Researcher: The target is an Asp23/Gls24 family envelope stress response protein from Syntrophomonadaceae, possibly a single domain of it. What is the site like?

Modeller: It combines an exposed strand edge with a largely hydrophobic patch on neighbouring helices. All structures and effects here are computed by predicting the complex, and none is measured.

Researcher: The target sequence is: MHKITDTEIGIIQVSKEVIQTIAGLAAVDCYGLVGMVSQDLQTGISSILGRENVRKGVDVHYTEQGFVIDLYVMMGYGIKIKEVASSVIQKVTYVLRHTAGIPVAAVNVNVKGVKVPGNR

The starting 85-residue minibinder is: SFSVEIEMPLIVEAKFGKGKIFTLYFPMTSSSSEEGEEKKPKKFKIEPEFAIFKDENGNEKEYKLKPGMTMKESYATVFEIAENQ

In silico complex, binder last:
């Protein structure tokens, strides 16, 4: 459990799992993302995670400046990766800070691949 | 085809005074169902439904929270309830 609010009358604590879930679900709602991914350490192959497992595509590290959130994502075909990544950073940062009240130092987007469209 | 609705409640602990704990539960309904009629995309949202106050002796009381409240907003509500105990 991590303290996210400390006041005269009490404290609010959250687990890493809460942070990972919120960040992952906020990210997958962003335009241009296919989804969150986890990577097989032996093969390096990335797999798209179902919504019930999005937290596995998120790493969380605590620092004195707040949480550092590392997202691992698959991008859609033909998108401008840097622009989408910036939008994801802004969305996830906003949701964590302002909707959930979680102190965030940084959100990083790690693009693990680009989805190639199927034959038409 | 089938849909699976998985509710994974987010648990947030509010501690105040000596031994008073509120546990905030946030139901997370995130499934998309497409079994026949129309496609309705569901957006992720974090809305608290209730908080369970648990005193030092393990006694529990449930408080229903106002609809449409954000997770951050629920913290202030829980602290207000705790101050009035």
């Amino acid at each position: 459990m991590h303290k996210i609010t400390d006041t005269e009358i009490g404290i609010i604590q959250v687990s890493k799992e809460v942070i990972q879930t919120i960040a992952g679900l906020a990210a997958v709602d962003c335009y241009g993302l296919v989804g969150m991914v986890s990577q097989d350490l032996q093969t390096g192959i990335s797999s798209i995670l179902g919504r019930e497992n999005v937290r596995k595509g998120v790493d969380v590290h605590y620092t004195e400046q707040g949480f550092v959130i590392d997202l691992y994502v698959m991008m859609g075909y033909g998108i401008k990766i840097k622009e989408v990544a910036s939008s994801v950073i802004q969305k996830v940062t906003y949701v964590l800070r302002h909707t959930a009240g979680i102190p965030v130092a940084a959100v990083n987007v790690n693009v693990k691949g680009v989805k190639v469209p199927g034959n038409r | 085809s089938f849909s699976v609705e998985i509710e994974m409640p987010l648990i947030v602990e509010a501690k105040f005074g000596k031994g008073k704990i509120f546990t905030l539960y946030f139901p997370m309904t995130s499934s998309s169902s497409e079994e026949g009629e129309e496609k309705k995309p569901k957006k992720f949202k974090i809305e608290p439904e209730f908080a369970i106050f648990k005193d030092e002796n393990g006694n529990e009381k449930e408080y229903k929270l106002k609809p449409g409240m954000t997770m951050k907003e629920s913290y202030a509500t829980v602290f207000e309830i705790a101050e009035n105990q």

The first step makes the binder replacements L10F, K15Q and M71R. L10 rests on target V18, T21 and I22, strand residue K15 hydrogen-bonds to target I11 and Q13, and helix residue M71 covers target I22 and A100. What happens?

Modeller: The combination is predicted to be severely damaging, leaving no reliable pose. Arginine may bring charge into a hydrophobic patch, though any of the three could be responsible.

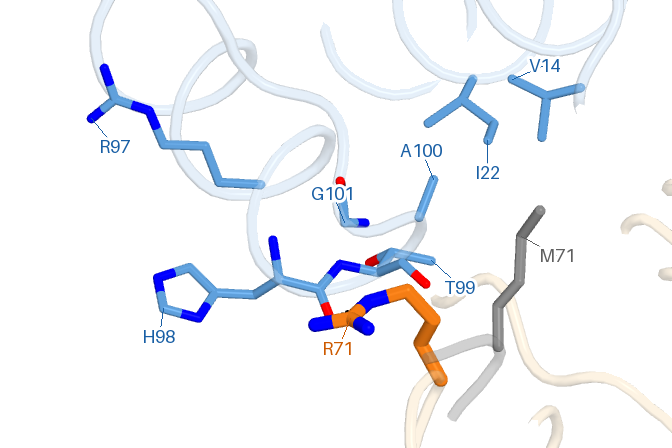
M71R is shown near target I22 and A100, with the old side chain gray, the new one orange and target residues blue. Throughout, dashed lines are the polar contacts of just the one model drawn; only those that persist from model to model count as bonds in the text.

Researcher: Next come L10I, I11K and F79L. In the binder's first strand, L10 lies on the target helix and I11 grazes target V18, while helix residue F79 covers target I9, G10 and I12.

Modeller: This ranks higher and becomes the incumbent. I10 meets target V14, K11 forms a backbone hydrogen bond with target Q13, and L79 keeps the same partners. The strand seems to settle differently, but no single replacement can take the credit.

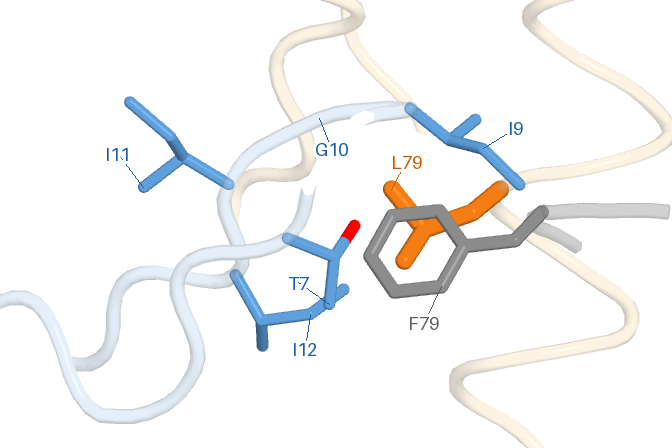
F79L is shown beside target I9, G10 and I12.

Researcher: What about F44S, T70L and Y75I? F44, in the third strand, covers target L25 and A26, and loop residue T70 touches target T99. On the helix, Y75 contacts target I4, I12 and A100, hydrogen-bonding to the A100 backbone.

Modeller: Computed binding goes down sharply, with no dependable placement. Losing two aromatic rings and the tyrosine hydroxyl plausibly removes too much support.

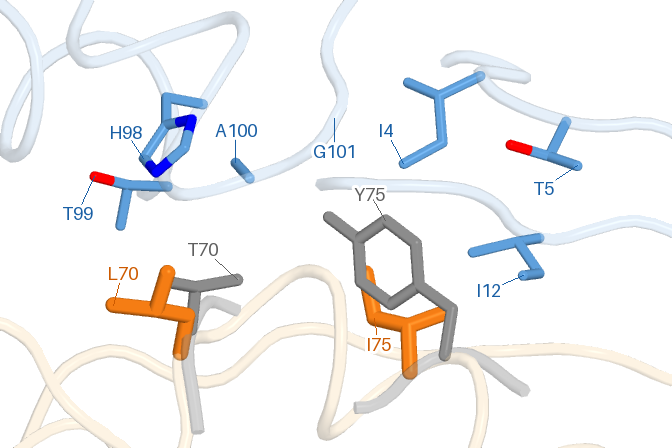
Y75I and T70L are shown with target I4, I12, T99 and A100.

Researcher: And V12L, K40R and M71F? V12 touches target I12, loop residue K40 has no lasting partner, and M71 sits against target I22 and A100, with a backbone bond to target T99.

Modeller: It ranks far lower, and the pose is uncertain. Both interface replacements stay hydrophobic, so shape may be the problem.

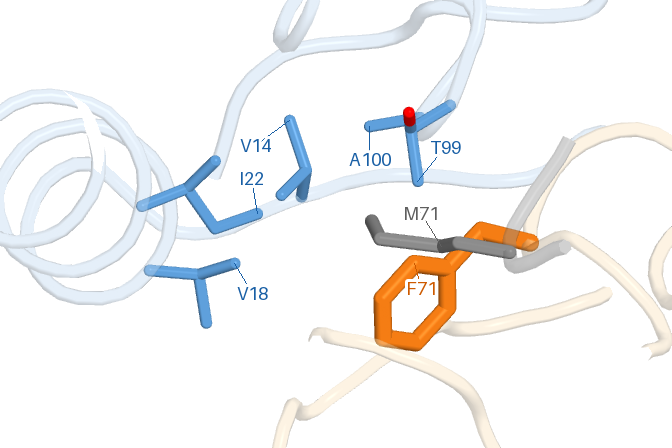
M71F is shown near target I22, T99 and A100.

Researcher: Now F2I and F44K. F2 makes no regular target contact, and F44 lies over target L25 and A26.

Modeller: The pair is predicted to destabilize the complex. Neither new residue holds a contact, which suggests lysine cannot replace the ring on this nonpolar surface.

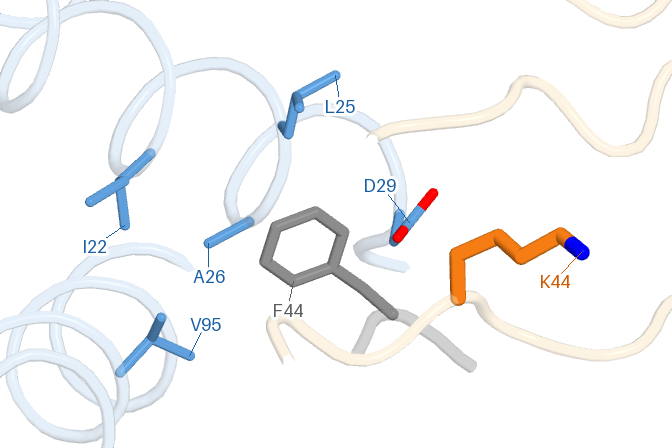
F44K is shown with target L25, A26 and D29.

Researcher: Take V12Q, E37D and F44A. V12 rests on target I12, E37 is in a loop without a steady partner, and F44 covers target L25 and A26.

Modeller: That ranks much lower, with no credible pose. A polar group at 12 and a mere methyl at 44 probably both weaken hydrophobic packing.

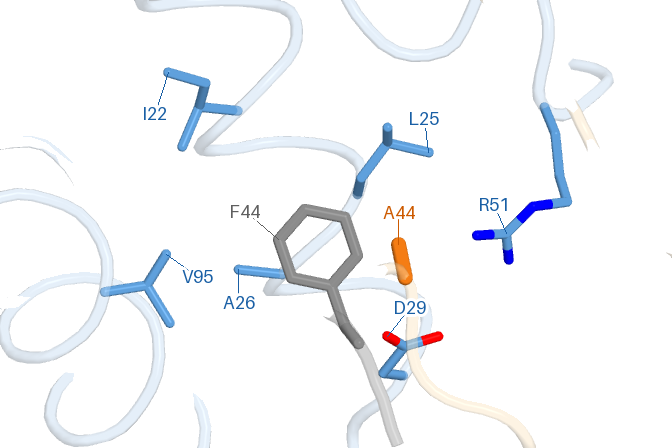
F44A is shown near target L25 and A26.

Researcher: What of I21H and I46L? I21, in the second strand, has no consistent target contact, while I46, in the third, touches target I22 and T99.

Modeller: They are predicted to be advantageous, and both enter the incumbent. L46 keeps those partners and adds target A100, while H21 remains uninvolved. Leucine branches farther from the backbone, which may suit this hollow.

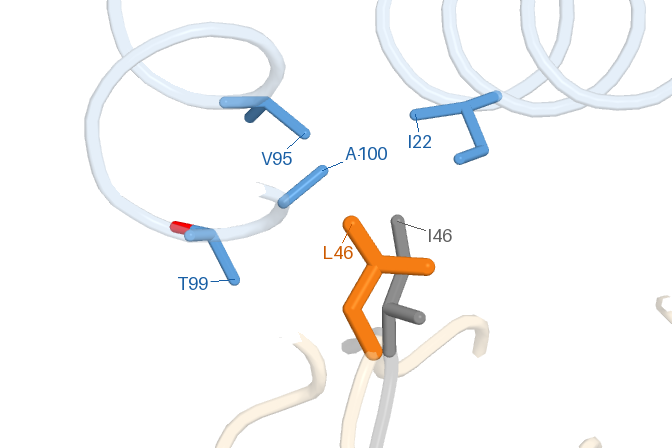
I46L is shown with target I22, T99 and A100.

Researcher: Then K11R and M71Q. K11 touches target M1 and Q13 and pairs with the Q13 backbone, and M71 contacts target I22 and A100.

Modeller: Computed binding falls steeply. R11 only brushes its partners, and Q71 keeps target A100 but loses I22, although binder I10 gains target V18. Glutamine approaches methionine in length but is probably too polar here.

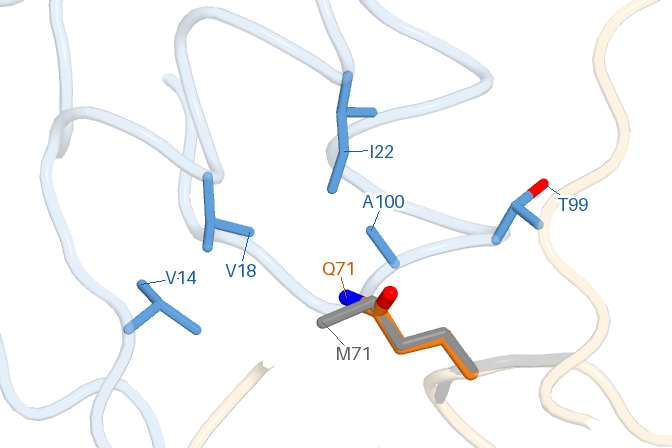
M71Q is shown near target I22 and A100.

Researcher: How do K11L, S33E and L79F fare? K11 meets target M1 and Q13, loop residue S33 has no stable partner, and L79 covers target I9, G10 and I12.

Modeller: The design ranks lower. F79 adds target I11, but L11 loses target M1 and the backbone bond, and binder V12 leaves target I12. Those strand losses may outweigh the gain.

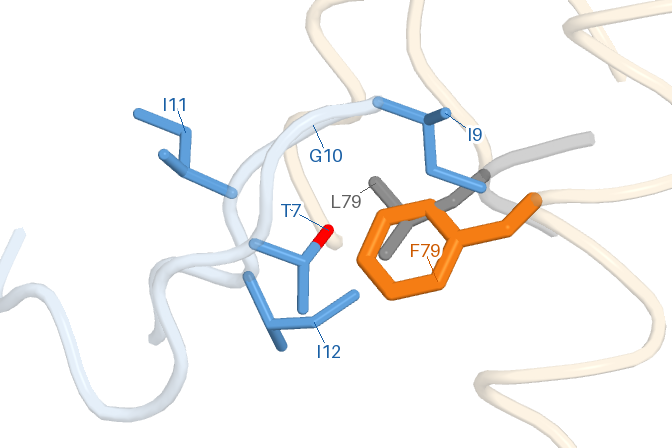
L79F is shown with target I9, G10, I11 and I12.

Researcher: Suppose K11F, K43R and L79W. K11 and L79 have those same partners, and K43, in the third strand, has no steady one.

Modeller: This is predicted to be strongly damaging. The pose moves: W79 spreads to target T7 and I11, F11 just grazes target V18, and R43 grazes target D29. Binder I10 and V12 find new partners, but M8 loses target T21. The bulky rings may displace the binder.

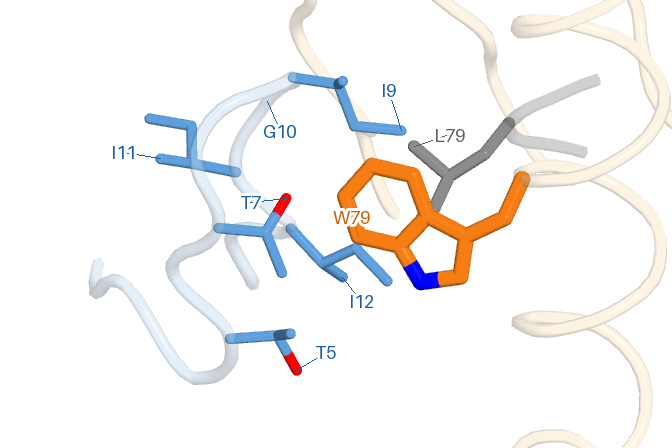
L79W is shown beside target T7, I9, G10, I11 and I12.

Researcher: Next are M28L and F44P. M28, in the second strand, skims target R51, and F44 rests on target L25.

Modeller: They are predicted to destabilize the complex greatly. In a shifted pose, L28 reaches target L25, which P44 hardly touches, and binder K11 loses its backbone bond. Proline lacks both the aromatic surface and a backbone NH, so the binder's strand may suffer too.

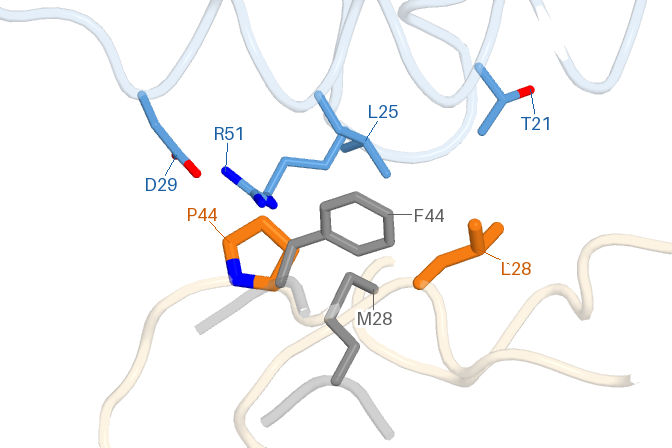
F44P and M28L are shown with target L25, D29 and R51.

Researcher: And K15L with K42I? K15 now touches target E8 and hydrogen-bonds to the backbones of target E8 and I9. Loop residue K42 lightly contacts target R51.

Modeller: Computed binding goes down. I42 still skims target R51, while L15 touches target Q13 and pairs with target I11, so the strands realign. Leucine cannot offer lysine's side-chain hydrogen bond, which may contribute.

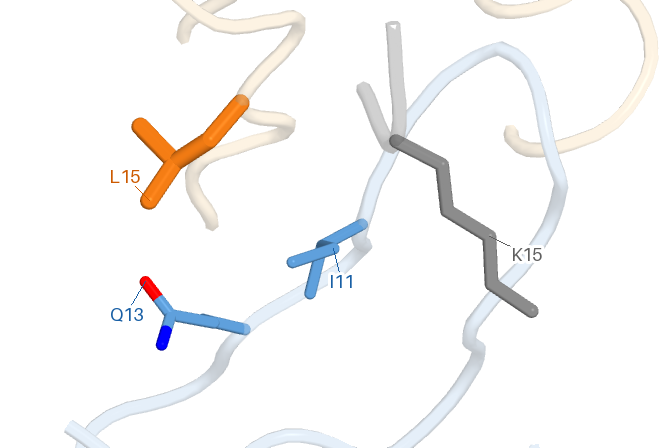
K15L is shown with target I11 and Q13, with the old binder laid onto the new pose.

Researcher: What about L46M and E80D? L46 contacts target I22, T99 and A100, and helix residue E80 brushes target I9.

Modeller: This ranks lower. M46 retains only target I22, and both D80 and binder L79 lose target I9. Unbranched methionine may fill the hollow less well.

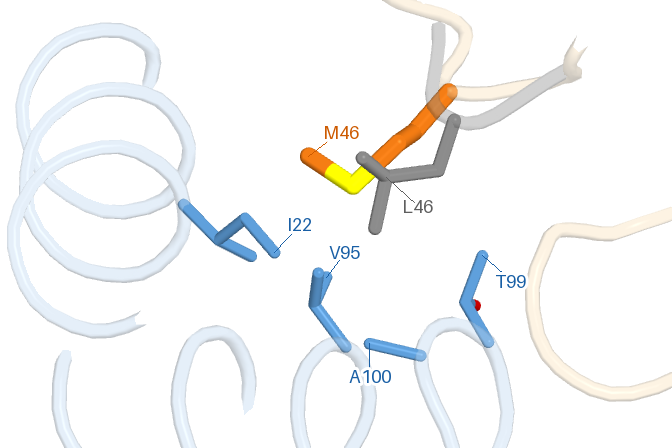
L46M is shown near target I22, T99 and A100.

Researcher: Consider K11Q and E13Q. K11 touches target M1 and pairs with target Q13, while E13 pairs with target I11.

Modeller: The prediction is that they are damaging. Binder Q13 now pairs with target Q13, and Q11 merely grazes target V18. The strand apparently slips, but the contacts don't explain the cost.

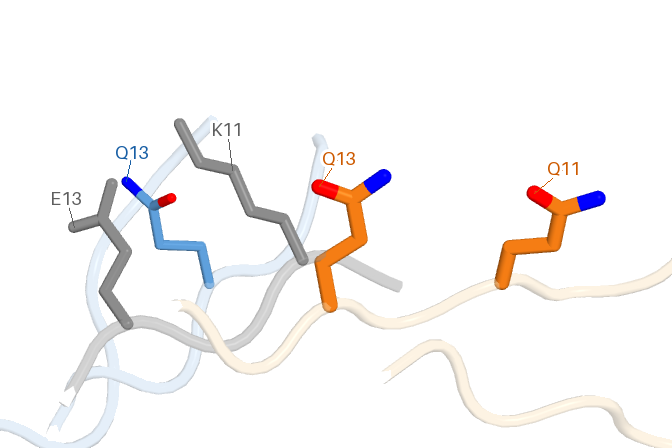
E13Q and K11Q are shown with target Q13, with the old binder laid onto the new pose.

Researcher: Now K15P, F44V and T70R. K15 bonds to target E8 and I9, F44 covers target L25, and T70 touches target T99.

Modeller: Computed binding drops. P15 rests on target G10 without hydrogen bonds, V44 trades L25 for a backbone bond to target D29, and R70 keeps T99. Binder L46 also loses target A100. Proline at a pairing edge and a smaller residue at 44 are both plausible causes.

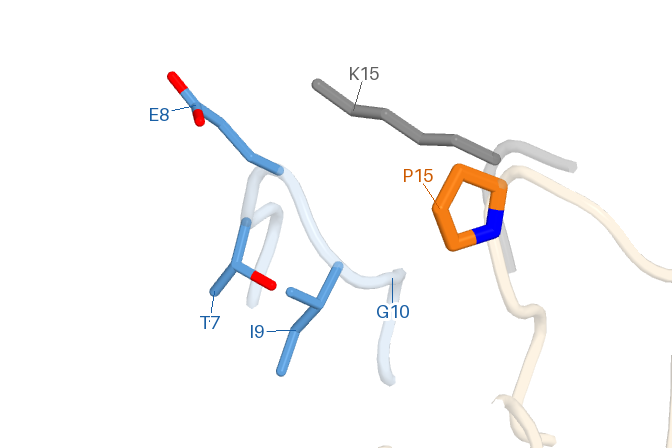
K15P is shown near target E8, I9 and G10.

Researcher: How about K15F and L79I? K15 engages target E8 and I9, and L79 lies on target I9, G10 and I12.

Modeller: The result ranks lower. F15 lies against target I11 and Q13, and binder K11 and E13 lose their backbone bonds. I79 gains target T7 but leaves G10 and I12, perhaps because isoleucine branches too near the helix.

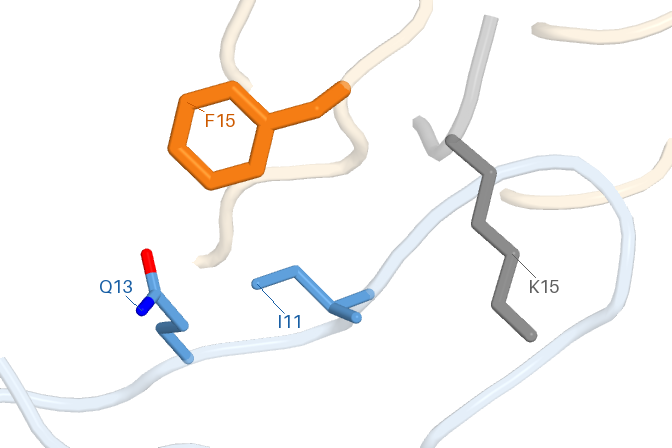
K15F is shown with target I11 and Q13, with the old binder laid onto the new pose.

Researcher: Then F16L and P27K, in the binder's first and second strands. Neither old residue holds a target contact in the incumbent.

Modeller: They are predicted to stabilize the complex greatly, and both are kept. L16 only grazes target I9 and G10, and K27 has no steady partner. The pose shifts, putting binder I10 on target V18 and T21 and binder V12 on target V14, while K11 and E13 lose their previous pairing. Similar realignments accompany lower-ranking steps, so this alone is no explanation. Removing proline may regularize the binder's sheet, but neither replacement is isolated.

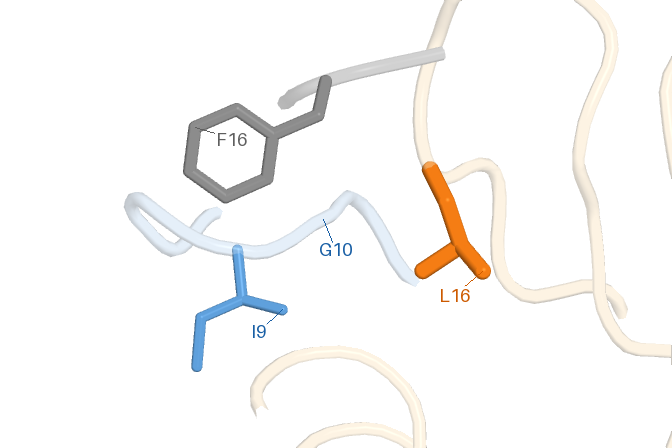
F16L is shown with target I9 and G10, with the old binder laid onto the new pose.

Researcher: Which design is best overall?

Modeller: That one, carrying L10I, I11K, F16L, I21H, P27K, I46L and F79L. It ranks far above the start, with a confidently predicted interface.

Its sequence is: SFSVEIEMPIKVEAKLGKGKHFTLYFKMTSSSSEEGEEKKPKKFKLEPEFAIFKDENGNEKEYKLKPGMTMKESYATVLEIAENQ

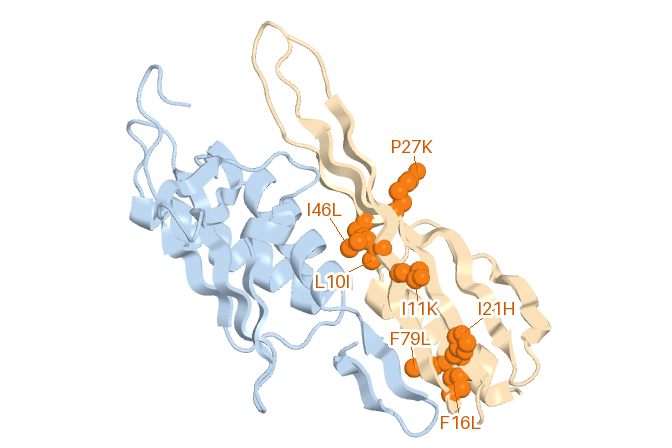
The whole final complex is shown with the target pale blue, the binder pale orange and side chains that differ from the start as orange spheres.

Researcher: So what does this target want from a binder?

Modeller: The predictions favor a strand that pairs with the target's edge, here binder E13 and K15 with target Q13 and I11, beside broad hydrophobic cover. Binder M8, I10, V12 and M28 cover target V14, V18, T21, I22 and L25, while binder S30 and K42 add hydrogen bonds near target D29.

They favor aromatic F44 over target L25 and A26, leucine at 46 and flexible, nonpolar M71 against target I22, and Y75 for both packing and a hydrogen bond to target A100. Moderately sized L79 suits target I9, G10 and I12, and lysine is preferred at binder 11 and 15.

They disfavor small or charged residues at 44, polar or aromatic ones at 71, large rings at 79 and proline in the binder's strands. Since every step combines replacements, each of these preferences is an inference.